The starting design is a helical minibinder of 89 residues, modelled against an EsaB/YukD family protein from Erysipelotrichales.

Target sequence: MDKILISLYVPSIRQSYDVFIPNHIKIQSLVELLASTVENISMNEYITSHEEVLCNEDGTVMDEKKFLADYQVQNGDKLMLI

Starting binder sequence: GKTFFDIVKAIYDEAEKKSGEKPTLLSALKNVLGDEGAENFIKAAKELGLLKEDEPLNDVTAERFLKKWAKATKASPKVRALFDKAAAQ

Predicted starting complex, target first:
């Protein structure tokens, strides 16, 4: 199974989650997947804006047209959904 | 040093405050960057048109600012460097 374990910080609900994400995924699809996942695991405290962006810990914003593999994310990395 | 996560956390923590003081992006950034760093960050944001004068800080305006910031810094590494320099002061 080709998945990466990351720590996802969701500042709008002041929560972080450990989430398995597929490595072979376009960023646009990953953002949609993460937003939907957070809605579910937060029991709808999080409501998708459908305009979320994903960035790494240093604030590098991930381009929706690229793939997760382009950013070389590793197990244990911290990402932020804004 | 302080990471971008620290900055974002400070913004949303300040936005959550219910007490009598009116939270602003400036007051949030002072908590994480100190007075000078916060002032420089805000100056850069205003010069780039990412921040309106005297906008109150709440969950809505925090999200709006951060999305504008993300768009601007994604489009230009030079713009990102400006904020990094301001935050390092």
């Amino acid at each position: 199974m080709d998945k990466i374990l990351i720590s996802l910080y969701v500042p709008s609900i002041r929560q972080s989650y450990d989430v398995f994400i597929p490595n072979h995924i376009k960023i646009q699809s990953l953002v949609e997947l993460l937003a939907s996942t957070v809605e579910n695991i937060s029991m709808n405290e999080y409501i998708t804006s459908h305009e979320e962006v994903l960035c790494n810990e240093d604030g590098t914003v991930m381009d929706e047209k690229k793939f997760l593999a382009d950013y070389q994310v590793q197990n244990g990395d911290k990402l932020m959904l804004i | 040093g302080k990471t971008f996560f620290d900055i974002v956390k400070a913004i949303y923590d300040e936005a959550e405050k219910k007490s009598g003081e009116k939270p602003t992006l400036l007051s949030a950034l002072k908590n994480v960057l100190g007075d000078e760093g916060a002032e420089n960050f805000i100056k850069a944001a205003k010069e780039l048109g990412l921040l309106k004068e005297d906008e109150p800080l709440n969950d809505v305006t925090a999200e709006r600012f951060l999305k504008k910031w993300a768009k601007a810094t994604k489009a230009s590494p030079k713009v990102r460097a400006l904020f990094d320099k301001a935050a390092a002061q």

All structures and binding outcomes here come from computed models of the complex, not from measurements.

The binder's first helix lies across the target's strands and neighbouring loops. Its Phe4, Phe5 and Val8 gather around target Met80, while its Tyr12 rests on target Pro11, Ser12 and Arg14. That arginine also forms salt bridges with binder Glu16 and Asp59. In the binder's fourth helix, Lys67 reaches target Ser49 and Ile82, and Lys74 meets target Val61, Asp63 and Glu64. From the fifth helix, binder Arg80 hydrogen-bonds to the backbone of target Asp58 and Gly59.

## Candidate 1: Phe4Met/Leu48Lys

Here Phe4Met/Leu48Lys is examined, and predicted binding is enhanced. Binder Met4 keeps the phenylalanine's contacts with target Asp58 and Gly59 but gives up Cys55 and Met80. Binder Phe5 gains a backbone-to-backbone hydrogen bond with target Glu57, and binder Trp69 settles against target Gly59. A flexible side chain may let this loop seat better. Binder position 48, in the third helix, has no lasting target contact either way, though its effect cannot be separated. This candidate becomes the parent sequence.

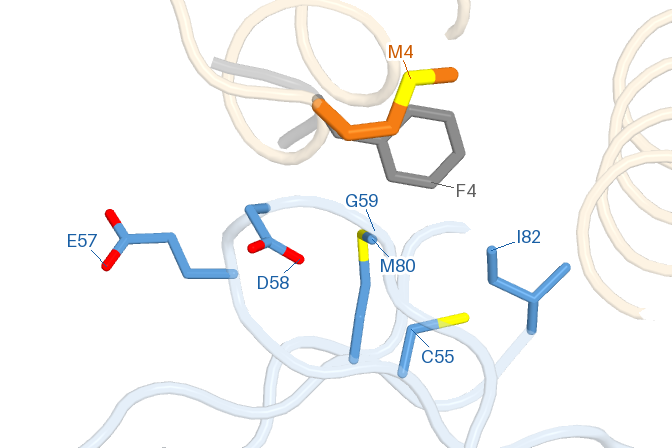
Phe4Met, with the old side chain in gray, the new one in orange, and target residues including Asp58, Gly59 and Met80 in blue. In every panel, a dashed line is a polar contact in that particular model; only those that persist from model to model count as bonds in the text.

## Candidate 2: Ala15Ser/Ala70Lys

Assuming the binder acquires Ala15Ser/Ala70Lys, the complex is predicted to be much less stable. Both alanines only graze the target, whereas binder Ser15 hydrogen-bonds to target Arg14 and binder Lys70 engages target Val53 and Ile82. However, the binder shifts and loses its backbone bond to target Glu57. The new contacts may come at the expense of the overall fit, and neither mutation is kept.

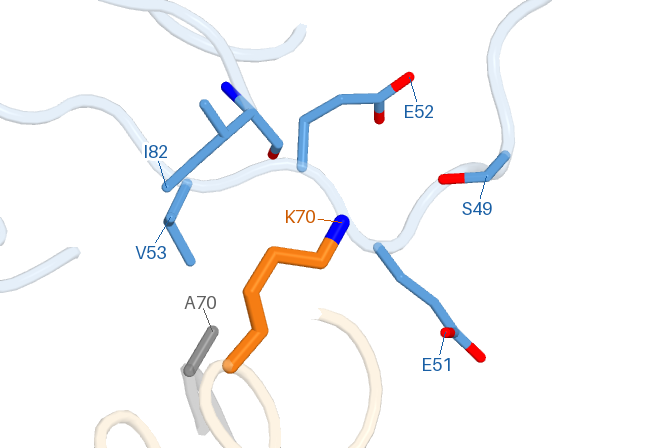
Ala70Lys near target Val53 and Ile82, with the old binder laid onto the new pose.

## Candidate 3: Thr3Gly/Met4Tyr

Thr3Gly/Met4Tyr, assessed against the target, gives a large loss in predicted affinity. In the loop before the binder's first helix, Gly3 drops the threonine's contact with target Glu57. Binder Tyr4 reaches target Cys55 and Met80, as phenylalanine did, and the backbone bond to target Glu57 disappears. A ring here may hinder that bond, while glycine may loosen the helix's start. The parent sequence stands.

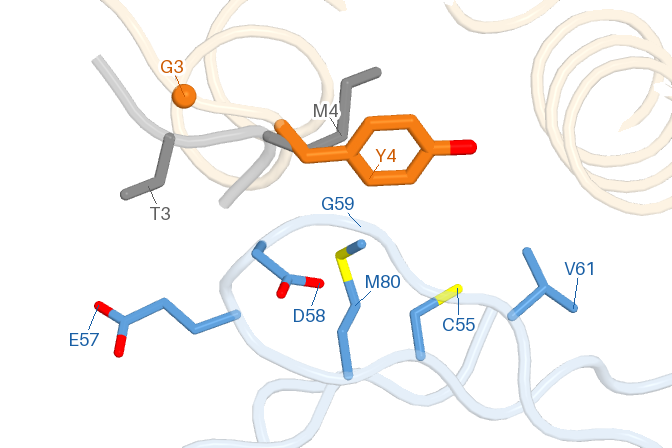
Thr3Gly/Met4Tyr beside target Cys55, Glu57, Gly59 and Met80.

## Candidate 4: Asp59Tyr/Arg80Tyr

With Asp59Tyr/Arg80Tyr, modelled binding is greatly diminished. Binder position 59 loses its salt bridge to target Arg14, and binder position 80 loses its hydrogen bonds to the backbone of target Asp58 and Gly59. Neither tyrosine finds substantial packing in exchange, which suggests that these polar sites need charge or well-placed donors more than bulk. Both mutations are dropped.

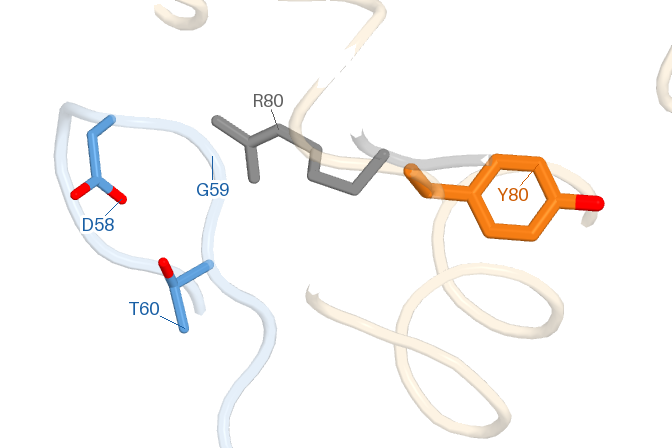
Arg80Tyr beside target Asp58, Gly59 and Thr60.

## Candidate 5: Val8Ala

If the binder takes on Val8Ala, the complex is expected to be less stable. Alanine still touches target Pro11 and Met80, but offers less hydrophobic surface, and the backbone bond to target Glu57 is lost. Valine probably fills this patch better and helps position the first helix, and it stays.

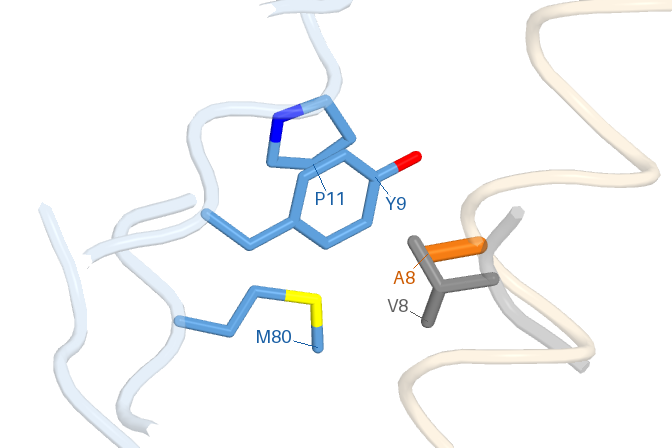
Val8Ala among target Tyr9, Pro11 and Met80.

## Candidate 6: Ala70Ser

Ala70Ser shows a loss in computed affinity. Like alanine, this fourth-helix serine only brushes target Val53 and Val61, now along with Ile82, and the backbone bond to target Glu57 moves from binder Phe5 to Met4. The hydroxyl gains no partner on the target, so it may be costly to hold beside these nonpolar side chains. Alanine is retained.

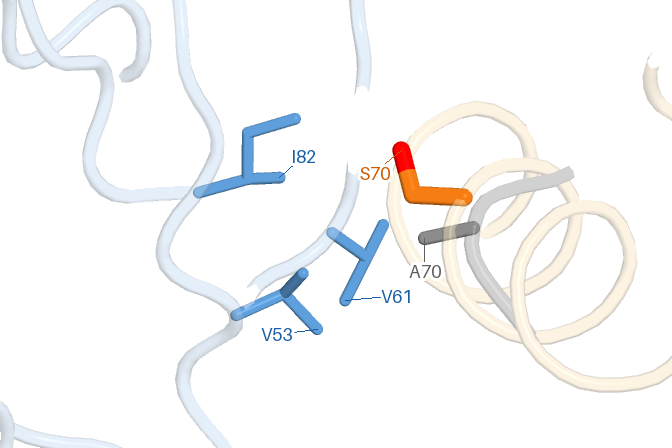
Ala70Ser facing target Val53, Val61 and Ile82.

## Candidate 7: Phe5Met

Here the mutation is Phe5Met, which enhances predicted binding. Binder Met5 preserves the packing against target Tyr9, Glu57 and Lys78 and the backbone bond to Glu57, and adds contact with target Met80. Its flexible hydrophobic chain plausibly fits the strand surface without pulling the backbone away from the loop. The parent sequence now carries Phe4Met/Phe5Met/Leu48Lys.

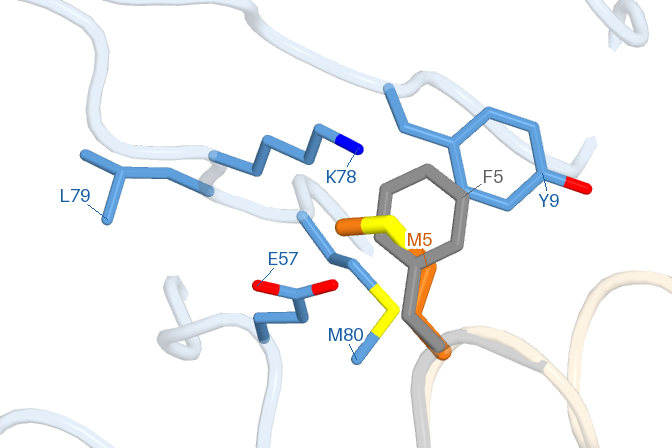
Phe5Met against target Tyr9, Glu57, Lys78 and Met80.

## Candidate 8: Met5Phe/Lys68Glu

Should the binder acquire Met5Phe/Lys68Glu, the modelled complex is less stable. The restored ring packs broadly, including on target Asn56, Leu79 and Met80, but lacks the backbone bond to target Glu57. Binder position 68 has no persistent target contact before or after. The result agrees with the preference for methionine just seen, although the charge reversal may contribute. The parent sequence is unchanged.

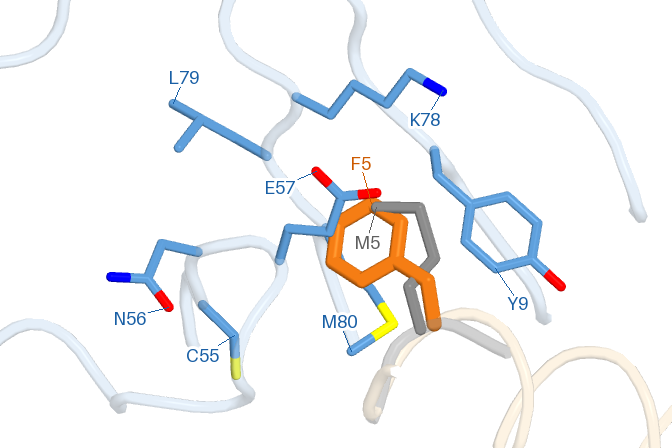
Met5Phe with target Tyr9, Asn56, Glu57, Leu79 and Met80.

## Candidate 9: Val8Asp/Ala15Arg

Val8Asp/Ala15Arg brings a large loss in predicted affinity. The binder can no longer be placed reliably, so its new contacts are unknown. In the parent sequence, Val8 covers target Tyr9, Pro11 and Met80, where a carboxylate would be hard to bury. Binder Arg15 could also repel target Arg14. Either could be responsible, and both are discarded.

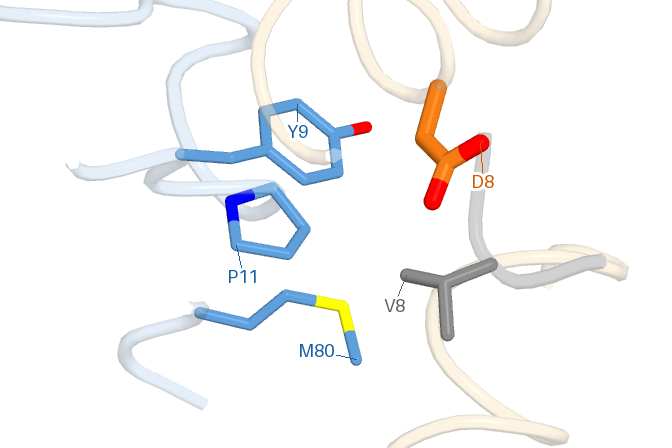
Val8Asp laid onto the parent's pose, near target Tyr9, Pro11 and Met80.

## Candidate 10: Met4Asp/Leu66Trp

When Met4Asp/Leu66Trp is examined, computed binding is sharply diminished, and no dependable arrangement of the complex emerges. Aspartate would put a negative charge where binder Met4 meets target Asp58 and Gly59, in an already acidic loop. Binder Leu66 only skims target Ile82, and tryptophan might crowd the interface or the binder's own core. Neither mutation goes forward.

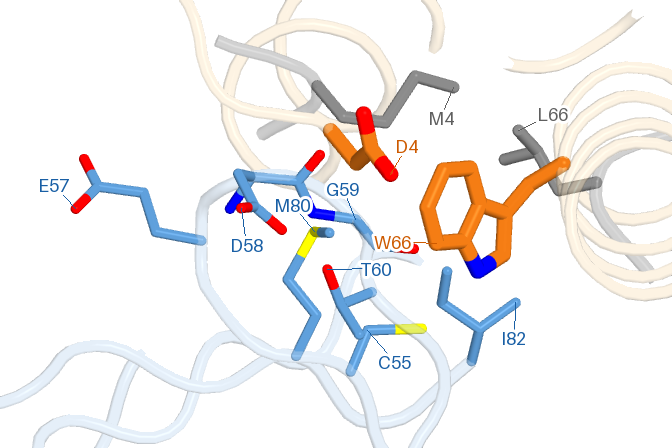
Met4Asp/Leu66Trp laid onto the parent's pose, with target Asp58, Gly59, Met80 and Ile82.

## Candidate 11: Lys9Glu/Arg80Lys

With Lys9Glu/Arg80Lys in the binder, the complex is predicted to be less stable. Binder position 9 still leans on target Tyr9. Binder Lys80 keeps the hydrogen bond to the backbone of target Asp58 but not the one to Gly59. Arginine's broad guanidinium group may span this loop better than a lysine amine, though Lys9Glu could share the blame. The parent sequence stays.

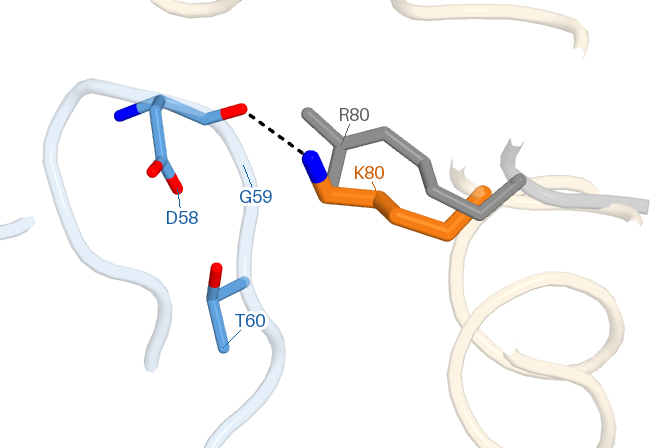
Arg80Lys next to target Asp58, Gly59 and Thr60.

## Candidate 12: Arg80Gln

Arg80Gln on its own gives a loss in modelled affinity. Glutamine hydrogen-bonds to target Thr60 and lies against it, leaving the backbone of target Asp58 and Gly59. The shorter, neutral side chain apparently cannot replace arginine's hold on this acidic loop, so arginine remains.

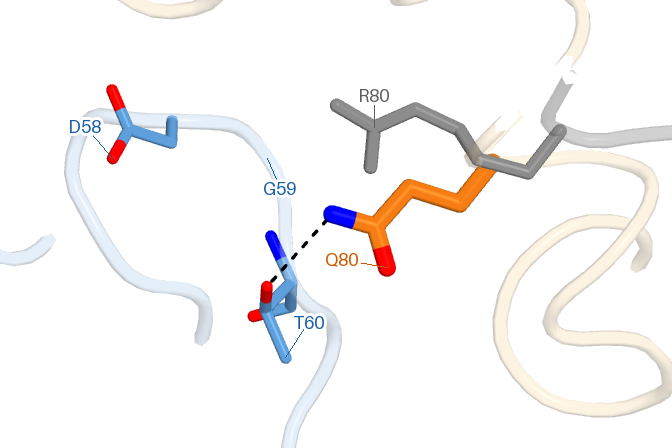
Arg80Gln alongside target Asp58, Gly59 and Thr60.

## Candidate 13: Thr3Lys/Met5Arg

Here Thr3Lys/Met5Arg is considered, and predicted binding is greatly diminished. The binder's placement becomes uncertain, so only the old contacts offer clues. Binder Thr3 and Met5 both touch target Glu57, which might seem to invite positive charge. Yet binder Met5 also lies on target Tyr9, Lys78 and Met80, where arginine would probably face burial beside a like charge. The pair is set aside.

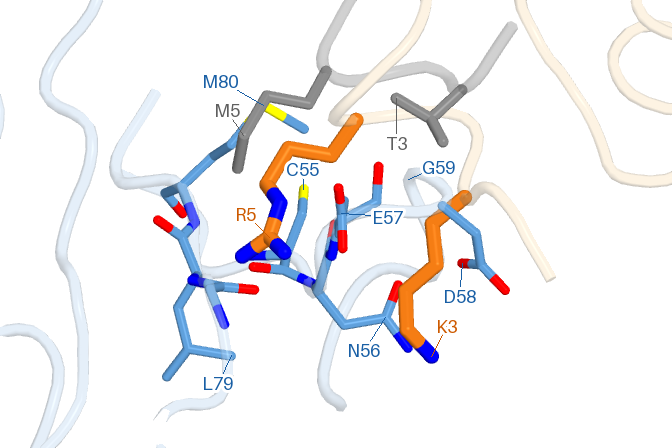
Thr3Lys/Met5Arg laid onto the parent's pose, near target Glu57, Lys78 and Met80.

## Candidate 14: Leu66His/Lys74Leu

Assuming Leu66His/Lys74Leu is introduced, the complex is expected to be far less stable, and the model yields no trustworthy pose. In the parent sequence, Lys74 rests on target Val61 and forms a salt bridge with target Asp63, which leucine cannot make. A polar histidine at binder position 66 might also unsettle the fourth helix. The effects cannot be told apart, and neither mutation is kept.

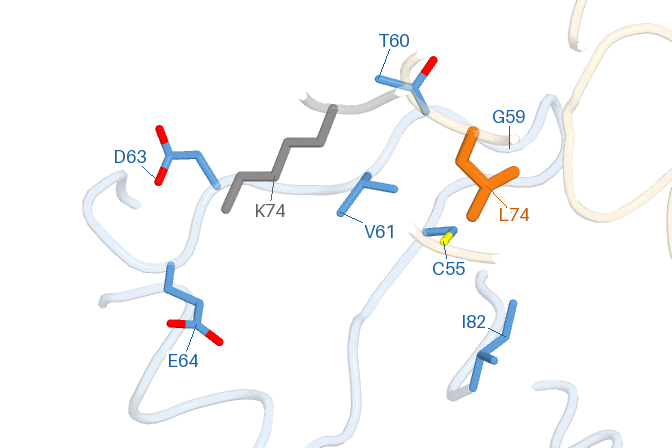
Lys74Leu laid onto the parent's pose, beside target Val61, Asp63 and Glu64.

## Candidate 15: Val8Ile/Tyr12Gln

Val8Ile/Tyr12Gln, set against the target, shows a large loss in computed affinity. Binder Ile8 keeps target Pro11 and Met80 but loses Tyr9. Binder Gln12 hydrogen-bonds to target Tyr9 and the Pro11 backbone, while giving up contact with target Ser12 and the hydrogen bond to Arg14. The new bonds may not repay the loss of an aromatic surface, or isoleucine may fit poorly. The parent sequence holds.

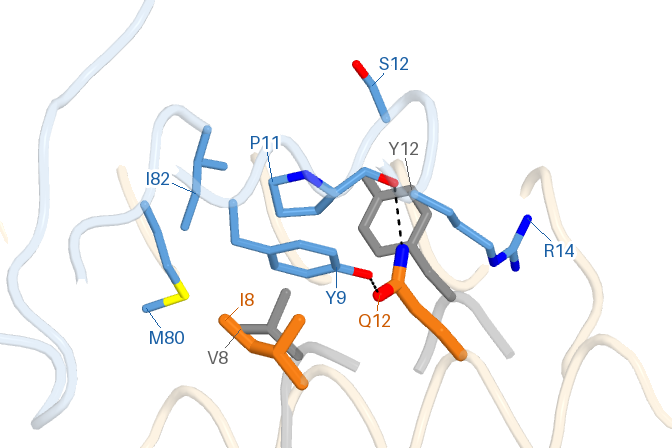
Val8Ile/Tyr12Gln with target Tyr9, Pro11, Ser12, Arg14 and Met80.

## Candidate 16: Asp59Leu

With Asp59Leu, predicted binding is strongly diminished. The salt bridge to target Arg14 vanishes, and leucine finds no steady partner. Binder Tyr12 also loses its backbone hydrogen bond to that arginine, and binder Val8 leaves target Tyr9. Aspartate may therefore both balance the arginine's charge and orient it for neighbouring contacts. The mutation is not adopted.

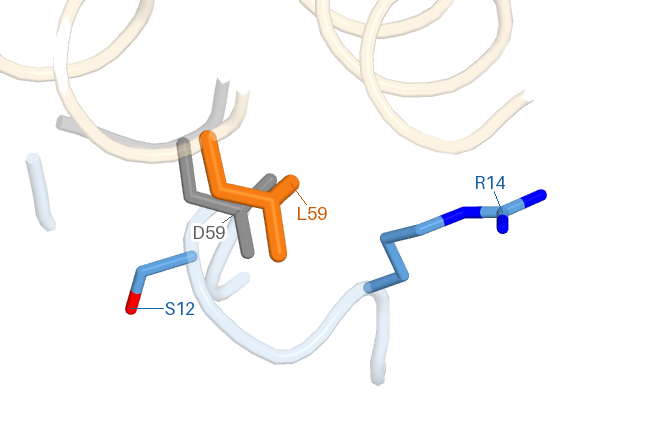
Asp59Leu near target Ser12 and Arg14.

## The resulting design

The best design overall is candidate 7, carrying Phe4Met/Phe5Met/Leu48Lys. Its interface is modelled with confidence, and its predicted binding is far better than that of the starting design.

Final binder sequence: GKTMMDIVKAIYDEAEKKSGEKPTLLSALKNVLGDEGAENFIKAAKEKGLLKEDEPLNDVTAERFLKKWAKATKASPKVRALFDKAAAQ

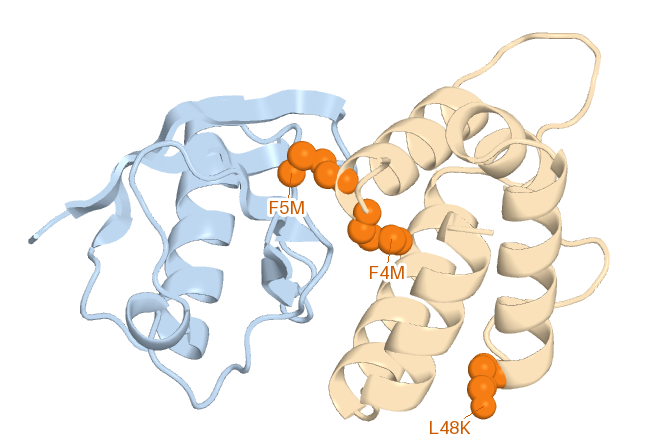
The whole final complex, with the target in pale blue, the binder in pale orange and the side chains that differ from the start as orange spheres.

## What this target wants

The predictions favor flexible hydrophobic side chains at the start of the binder's first helix. Methionine at position 5 covers target Tyr9 and Met80 while its backbone bonds to target Glu57. Methionine also appears to suit binder position 4, although it arrives together with Leu48Lys. Further along the binder, valine is preferred at 8 and alanine at 70, with tyrosine at 12 supported only by a paired mutation.

Around this patch, the models favor complementary charges: binder Asp59 for target Arg14, binder Arg80 for the target's Asp58 and Gly59 backbone, and probably binder Lys74 for target Asp63. They disfavor neutral replacements at binder positions 59 and 80 and, on the evidence of paired mutations, charges at 4, 5 and 8. Extra contacts are no guarantee of better predicted binding, especially when they displace the ones that seat the first helix.